Designing a minibinder against a YafO family toxin

The target is a YafO family toxin from a type II toxin-antitoxin system of Vibrionales. Every structure and outcome described here is computed, and none has been measured.

Target sequence: MHQISFSPRFEKEVESLGHSLDAVKVHLELHLDAIGTGEMPVPYLGKTDAFHFPQAVVDADLSKIHVFDPTCTNFTKADQDSWKSATNLRGRTSDTYLVYTKDYFNEHHCYFVGMISPAHTKCDVRKSGMSWFGPLVDEANKFNGIQ

Starting design: MDEEFQAFYFELYALFRAVRTGRPREDREEIRARILVYIELYKRYYREFRGRGEFFIDVYLDQAARMLRELYRRYFGSDDADEVLRV

Predicted complex (target, then binder):
């Protein structure tokens, strides 16, 4: 059973899209509880994986959830059709990520620190440096008591 | 999100998964009857919510339509699935 909490930044981002914080919390709990079971109960949430680069992001234990976001220009009609046809979460890929870390003492407590879109370019540190990751890393480290 | 709509979606999803895994509890005629009921509910929710709220609802509606199309084709045949689901 996962527990979900939000940083102030994440709350603001969700509200700016017109979404209920209470509803999104329930959807994220359902989604995270379903990982590894073969179920996909939340149709706009997809592939869920840890970041593997850069080291500061890995050290902050940041993970991402892909989101069905038709406002993202990199998420084409073909990508949307592929998402809708996927038979597992790994097939639901997009260019909008919800980013979270896990509580060091309770790995089922997930703390959402922000959204990144378009993710491909913003997460490429050779192009963007740490400008998009930096604030998220800082928030995750504060949550876990690491500077 | 509307609680009744979310409950509808989850019930449809549960049926879809049961059929896909080959373990539905109901017989074929009971499943056919449920599919027709869910198509009518889908049309009602489409008219009520489509394009009028959060984009999440539109994604739910699109996925519901895809599941219903696949269920309908499996239990009724494929020739008119798109027409039956047209709102």
């Amino acid at each position: 059973m996962h527990q979900i909490s939000f940083s102030p930044r994440f709350e603001k981002e969700v509200e700016s899209l017109g979404h209920s914080l209470d509803a999104v919390k329930v959807h994220l709990e359902l989604h995270l509880d379903a990982i590894g079971t073969g179920e996909m109960p939340v149709p706009y949430l997809g592939k869920t994986d840890a970041f593997h680069f850069p080291q500061a992001v890995v050290d902050a234990d940041l993970s991402k959830i892909h989101v069905f976001d038709p406002t993202c220009t990199n998420f084409t009609k073909a990508d949307q059709d592929s998402w809708k046809s996927a038979t597992n979460l790994r097939g639901r890929t997009s260019d909008t990520y919800l980013v979270y870390t896990k509580d060091y003492f309770n790995e089922h407590h997930c703390y959402f620190v922000g959204m990144i879109s378009p993710a491909h370019t913003k997460c490429d540190v050779r192009k963007s440096g740490m400008s998009w990751f930096g604030p998220l890393v800082d928030e995750a480290n504060k949550f876990n008591g690491i500077q | 999100m509307d609680e009744e709509f979310q409950a509808f979606y989850f019930e449809l999803y549960a049926l879809f998964r049961a059929v896909r895994t080959g373990r539905p509890r109901e017989d074929r005629e009971e499943i056919r009857a449920r599919i027709l009921v869910y198509i009518e509910l889908y049309k009602r929710y489409y008219r009520e919510f489509r394009g009028r709220g959060e984009f999440f609802i539109d994604v739910y509606l699109d996925q519901a339509a895809r599941m219903l199309r696949e269920l309908y084709r499996r239990y009724f045949g494929s020739d008119d699935a798109d027409e039956v689901l047209r709102v």

The 87-residue binder meets the target with two helices. On helix 1, Gln6 hydrogen bonds to the target's His27, while Tyr9, Tyr13 and Arg17 lie along the target loop from Glu39 to Pro43. On helix 3, Phe55, Phe56, Val59 and Tyr60 cover a largely nonpolar patch formed by the target's His19, Pro43, Tyr44, Phe68 and Pro70. Further along that helix, Asp62, Gln63 and Arg66 gather around the target's Lys84.

Trial 1. Phenylalanine in place of Tyr13 and valine in place of Phe55 give a predicted gain. Without its hydroxyl, residue 13 loses hydrogen bonds to the target's Glu39 and Met40 backbone but stays against Pro41. The smaller Val55 keeps the target's Pro70 and releases His19. The binder shifts, and its Met1 and Tyr9 form new hydrogen bonds to the target backbone, which may explain the gain. Both replacements are carried forward.

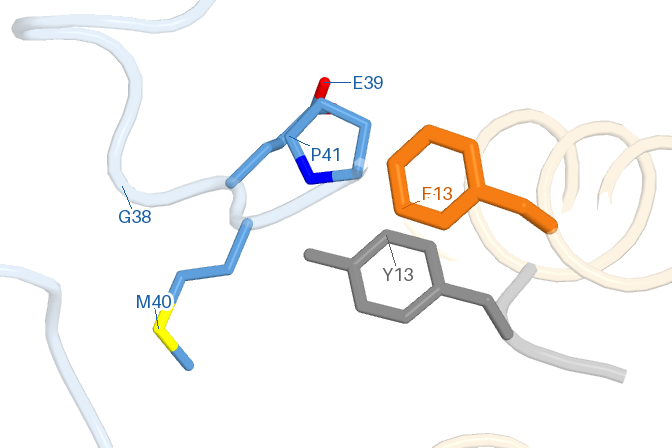
Phenylalanine in place of Tyr13 near the target's Glu39, Met40 and Pro41, with the old side chain gray, the new one orange and target residues blue. Dashes in these pictures mark polar contacts in a single prediction; only those that persist from model to model count as bonds in the text.

Trial 2. Alanine in place of Phe10, glutamine in place of Phe56 and glutamate in place of Val59 score far below the best design so far. The variant cannot be placed reliably. Phe10 had covered the target's His27 and Leu30, and the other two had shared its Tyr44, so stripping out three hydrophobic side chains is the likely cause.

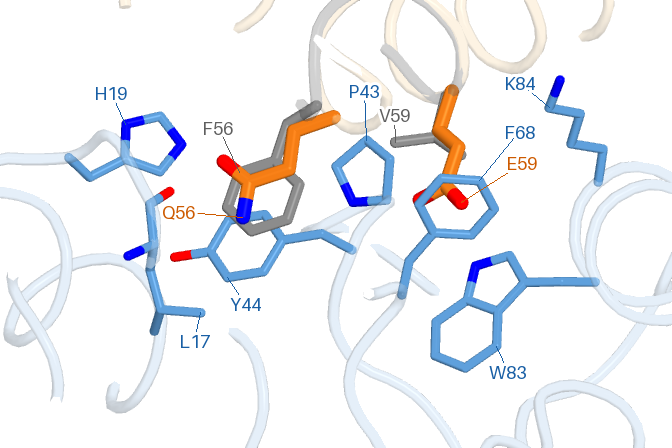
Glu59 and Gln56, overlaid on the earlier pose, near the target's His19, Pro43, Tyr44 and Phe68.

Trial 3. Leucine in place of Phe10, alanine in place of Val59 and proline in place of Asp62 bring a large predicted loss. No dependable binding arrangement emerges. Alanine offers the target's Pro43, Tyr44 and Phe68 less surface than valine did. Proline removes a salt bridge to the target's Lys84 and, lacking a backbone NH, may distort helix 3.

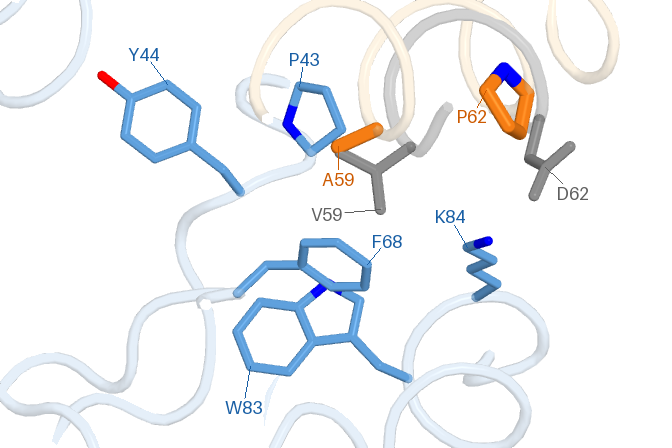
Ala59 and Pro62 near the target's Pro43, Tyr44, Phe68 and Lys84.

Trial 4. With isoleucine in place of Val55, methionine in place of Asp58 and proline in place of Tyr60, the predicted loss is large. The binder's position becomes uncertain. Val55 had touched the target's Pro70 and Asp58 only grazed Lys84, whereas Tyr60 lay against His19, Pro43 and Tyr44. Trading that ring for a helix breaker is the main suspect.

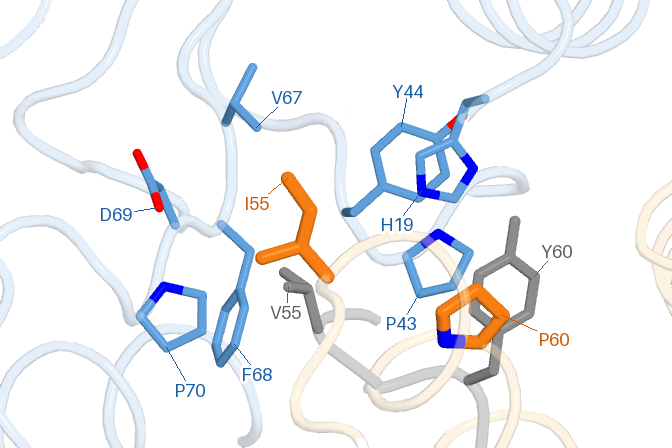
Pro60 and Ile55 near the target's His19, Pro43, Tyr44 and Pro70.

Trial 5. Aspartate in place of Phe10, isoleucine in place of Val59 and phenylalanine in place of Tyr60 score below the best design so far. Ile59 keeps valine's partners, and Phe60 stays on the target's Pro43 and Tyr44 while exchanging His19 for His27. The short, charged Asp10 makes no lasting contact, so leaving the target's Leu30 uncovered is a plausible cost.

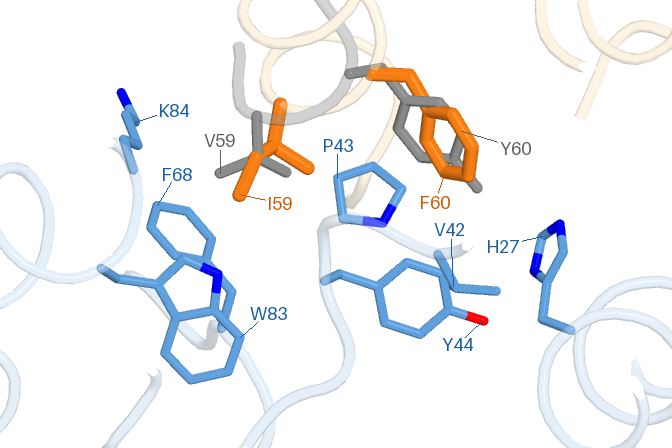
Ile59 and Phe60 near the target's His27, Pro43, Tyr44 and Phe68.

Trial 6. Arginine in place of Phe13, arginine in place of Tyr60 and glycine in place of Asp62 produce a large predicted loss. The complex is too uncertain to read. Charged side chains replace the rings that lay on the target's Pro41 and Pro43, probably a poor match, and glycine both removes the salt bridge to its Lys84 and tends to loosen helices.

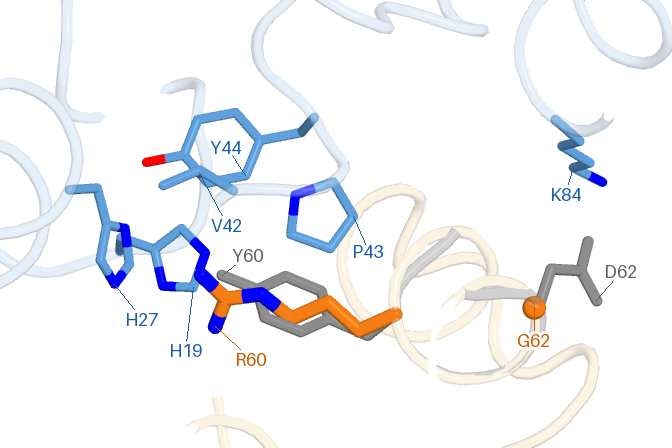
Arg60 and Gly62, overlaid on the earlier pose, near the target's Pro43, Tyr44 and Lys84.

Trial 7. Leucine in place of Phe10, tryptophan in place of Phe56 and lysine in place of Arg66 lead to a predicted loss. Leu10 falls away from the target's His27 and Leu30. Trp56 gains a hydrogen bond to the target's Phe68 backbone but gives up Leu17 and Val67, and Lys66 bonds to the backbone of Lys84 but no longer Ala86. The new bond apparently cannot repay what is lost.

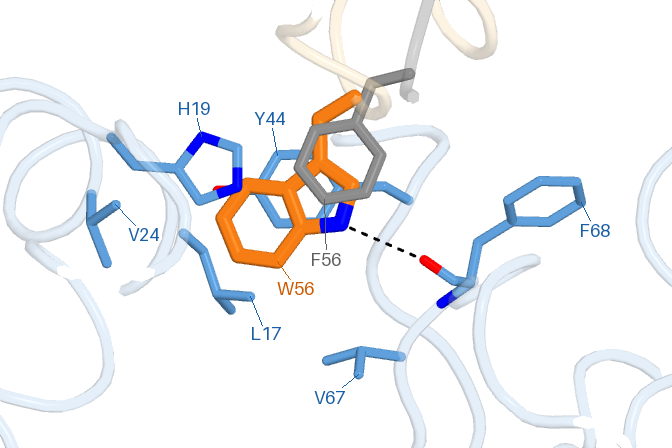
Trp56 near the target's Leu17, His19, Tyr44, Val67 and Phe68.

Trial 8. Leucine in place of Met1 and valine in place of Tyr60 score far below the best design so far. The prediction settles on no clear orientation. Met1 had touched the target's His19 and bonded to Gly18 through its backbone, as leucine also could. Suspicion therefore falls on Val60, probably too short to span the target's Pro43 and Tyr44.

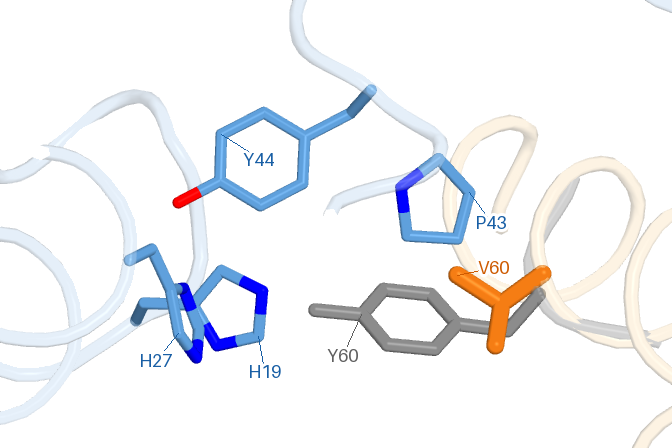
Val60, overlaid on the earlier pose, near the target's His19, Pro43 and Tyr44.

Trial 9. Lysine in place of Arg17, phenylalanine in place of Tyr60 and alanine in place of Gln63 score above the best design so far. Lys17 touches the target's Glu39 without the former salt bridge. Ala63 stays on the target's Pro43 but drops hydrogen bonds to Met40 and Arg92. Phe60 again trades the target's His19 for His27, and the binder's Phe10 now also reaches Pro41. Nonpolar fit seems to outweigh the lost polar bonds, though no single replacement can be credited. All three are carried forward.

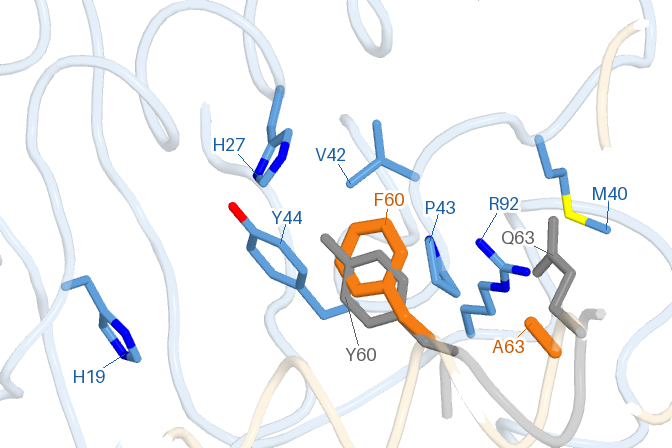
Phe60 and Ala63 near the target's His19, His27, Met40, Pro43, Tyr44 and Arg92.

Trial 10. Arginine in place of Phe10, tyrosine in place of Phe13 and leucine in place of Phe60 cause a large predicted loss. Tyr13 recovers its hydrogen bonds to the target's Glu39 and Met40. However, Arg10 only brushes the target's Val26 and Leu30, and Leu60 retains Pro43 alone. Losing both rings around the target's His27 probably dominates.

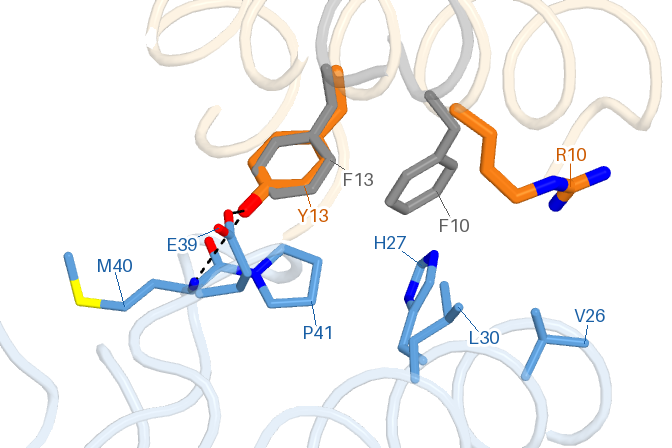
Tyr13 and Arg10 near the target's His27, Leu30, Glu39, Met40 and Pro41.

Trial 11. With lysine in place of Arg20 and glutamine in place of Phe56, the design scores far below the best design so far. Residue 20, on helix 1, loses its salt bridge to the target's Glu39 despite keeping its charge. Gln56 still meets the target's His19 and Tyr44 but not Val67, and a polar amide likely suits this pocket poorly. Either replacement could be responsible.

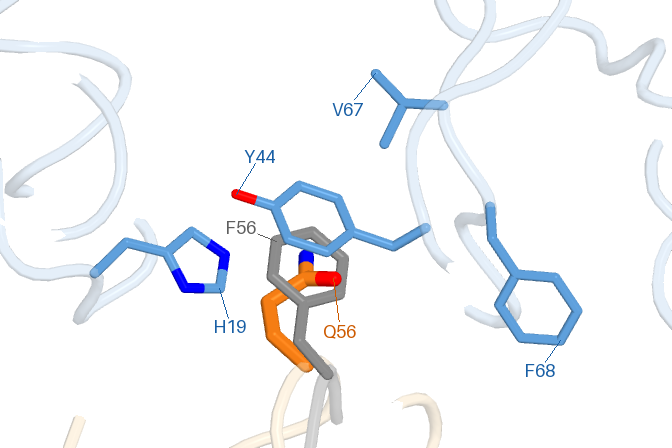
Gln56 near the target's His19, Tyr44, Val67 and Phe68.

Trial 12. Leucine in place of Phe13, tyrosine in place of Phe60 and glutamate in place of Asp62 give a large predicted loss. Leu13 loses the target's Met40, Tyr60 loses His27, and Glu62 touches Lys84 without a salt bridge. The binder's Phe10 also leaves the target's Pro41. These small losses may add up, but they do not clearly explain so large a drop.

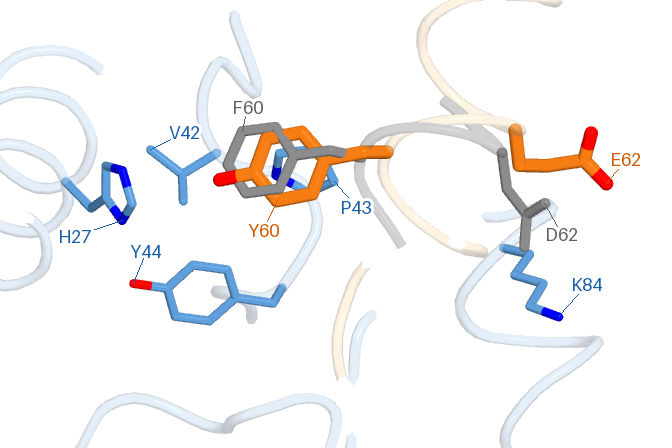
Tyr60 and Glu62 near the target's His27, Pro43, Tyr44 and Lys84.

Trial 13. Leucine in place of Phe10 and lysine in place of Phe13 score far below the best design so far. Lys13 keeps the target's Met40 and Pro41 and adds a hydrogen bond to the Met40 backbone. Leu10 again fails to reach the target's His27 and Leu30, suggesting that hydrophobicity without a ring's reach is insufficient here.

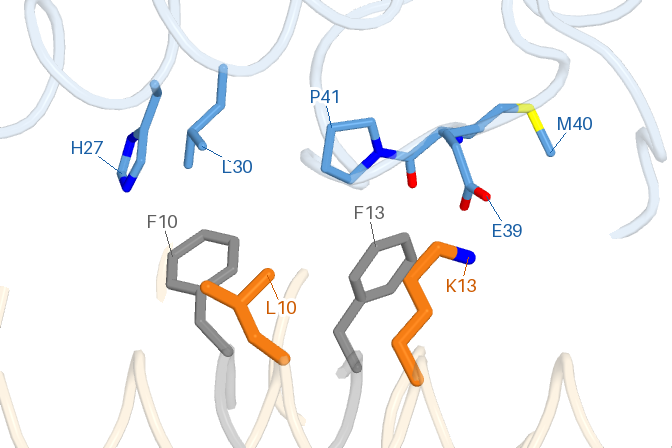
Lys13 and Leu10 near the target's His27, Leu30, Met40 and Pro41.

Trial 14. Tyrosine in place of Gln6, valine in place of Phe10 and leucine in place of Ala63 incur a large predicted loss. No trustworthy complex is found. Gln6 had hydrogen bonded to the target's His27, with Phe10 alongside, so both supports there are disturbed. Leucine may also crowd the target's Pro43, which alanine already touched.

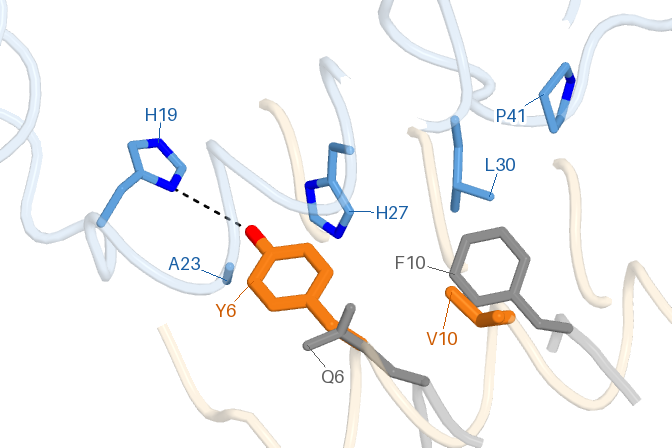
Tyr6 and Val10 near the target's His27, Leu30 and Pro41.

Trial 15. For glutamine in place of Phe56 and asparagine in place of Phe60, the predicted loss is large. The binder has no well-defined placement. These rings sit one helical turn apart and share the target's Tyr44, and two polar amides presumably cannot replace their broad hydrophobic surface.

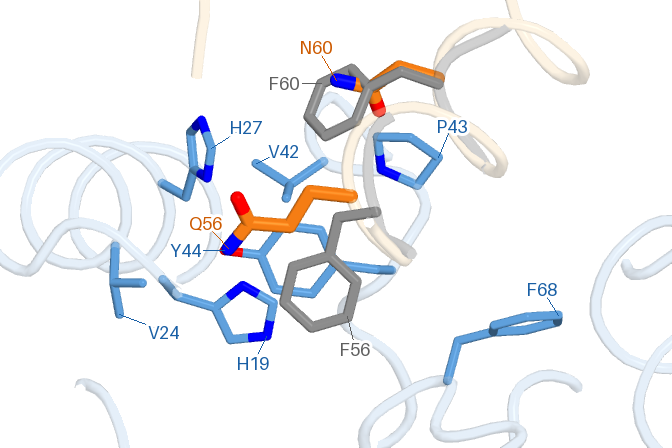
Gln56 and Asn60, overlaid on the earlier pose, near the target's His19, His27, Pro43 and Tyr44.

Trial 16. Threonine in place of Gln6 and isoleucine in place of Tyr9 score far below the best design so far. How the chains meet becomes unclear. Gln6 had reached the target's His27 and Tyr9 its Pro43. The shorter, beta-branched replacements may miss those partners and weaken helix 1.

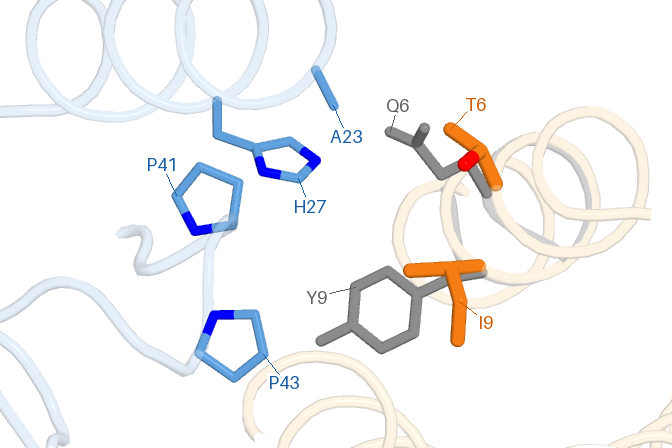
Thr6 and Ile9, overlaid on the earlier pose, near the target's His27, Pro41 and Pro43.

Trial 17. Arginine in place of Lys17 and phenylalanine in place of Val59 result in a large predicted loss. Arg17 simply keeps contact with the target's Glu39. Phe59 exchanges the target's Tyr44 for Lys84, while the binder's Phe56 loses Val67 and its Asp62 and Arg66 lose their hold on Lys84. The rigid ring may be too bulky, displacing its neighbours.

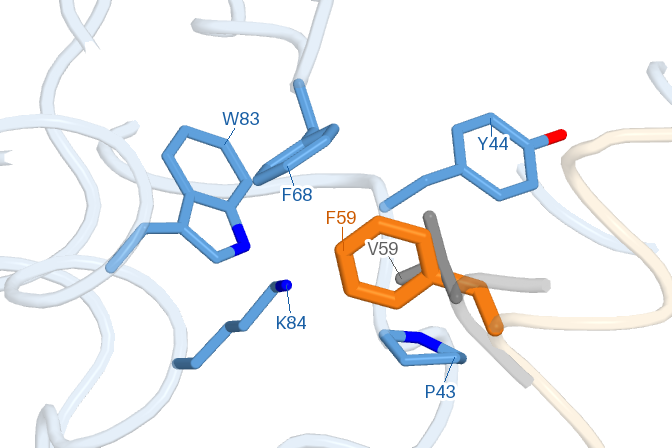
Phe59 near the target's Pro43, Tyr44, Phe68 and Lys84.

Trial 18. Tyrosine in place of Phe13, aspartate in place of Glu54 and methionine in place of Val59 bring a predicted gain. Tyr13 restores hydrogen bonds to the target's Glu39 and Met40 backbone, while Asp54, in a loop, only skims His19. The flexible Met59 keeps the target's Pro43, Tyr44 and Phe68, and the binder's Val55 now reaches Phe68 too. These additions may explain the gain, which comes even though Asp62 loses its salt bridge and Tyr9 leaves the target's Pro43. All three replacements are kept.

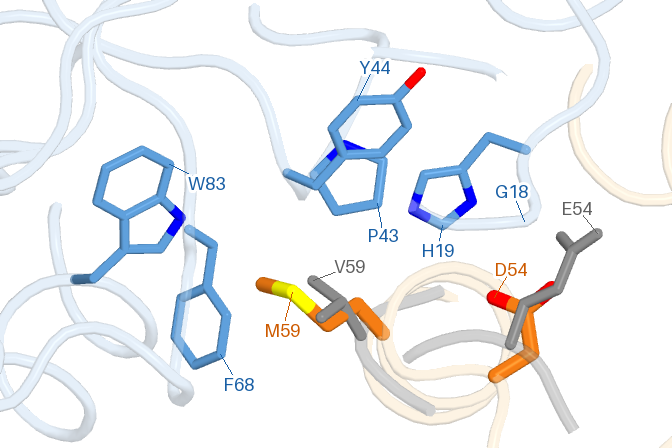
Met59 and Asp54 near the target's His19, Pro43, Tyr44 and Phe68.

The design from trial 18 is the best overall. It scores far above the start, and its interface is predicted with confidence.

Final design: MDEEFQAFYFELYALFKAVRTGRPREDREEIRARILVYIELYKRYYREFRGRGDVFIDMFLDAAARMLRELYRRYFGSDDADEVLRV

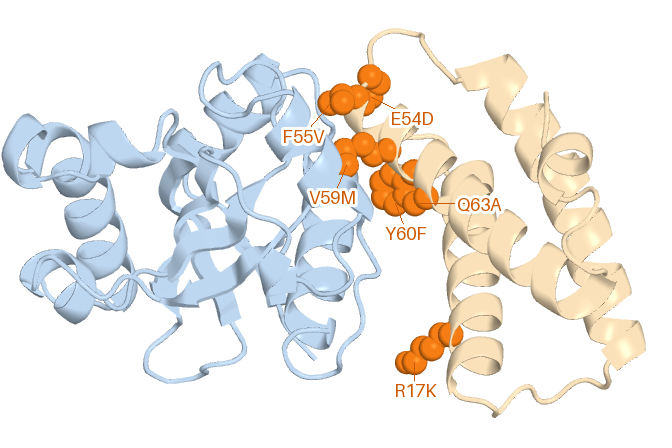
The final complex, with the target pale blue, the binder pale orange and side chains that differ from the start as orange spheres.

Since replacements always came in groups, the lessons for single positions are inferences. The predictions favor a hydrophobic core with three phenylalanines: Phe10 on the target's His27, Leu30 and Pro41, Phe56 on its His19, Tyr44 and Val67, and Phe60 on its His27, Pro43 and Tyr44. Every variant replacing Phe10 or Phe56 brings a predicted loss. Around these rings, the favored side chains are methionine or valine at 59, a compact valine at 55 and a small alanine at 63.

Along the edge, the predictions favor tyrosine or phenylalanine at 13, Gln6 bonding to the target's His27, and Lys17 and Arg20 beside its Glu39, while a salt bridge to its Lys84 appears dispensable. They disfavor charged, polar or undersized side chains in the core, a ring at 59, proline or glycine within helix 3, and the joint replacement of Gln6 and Tyr9 with shorter, branched residues.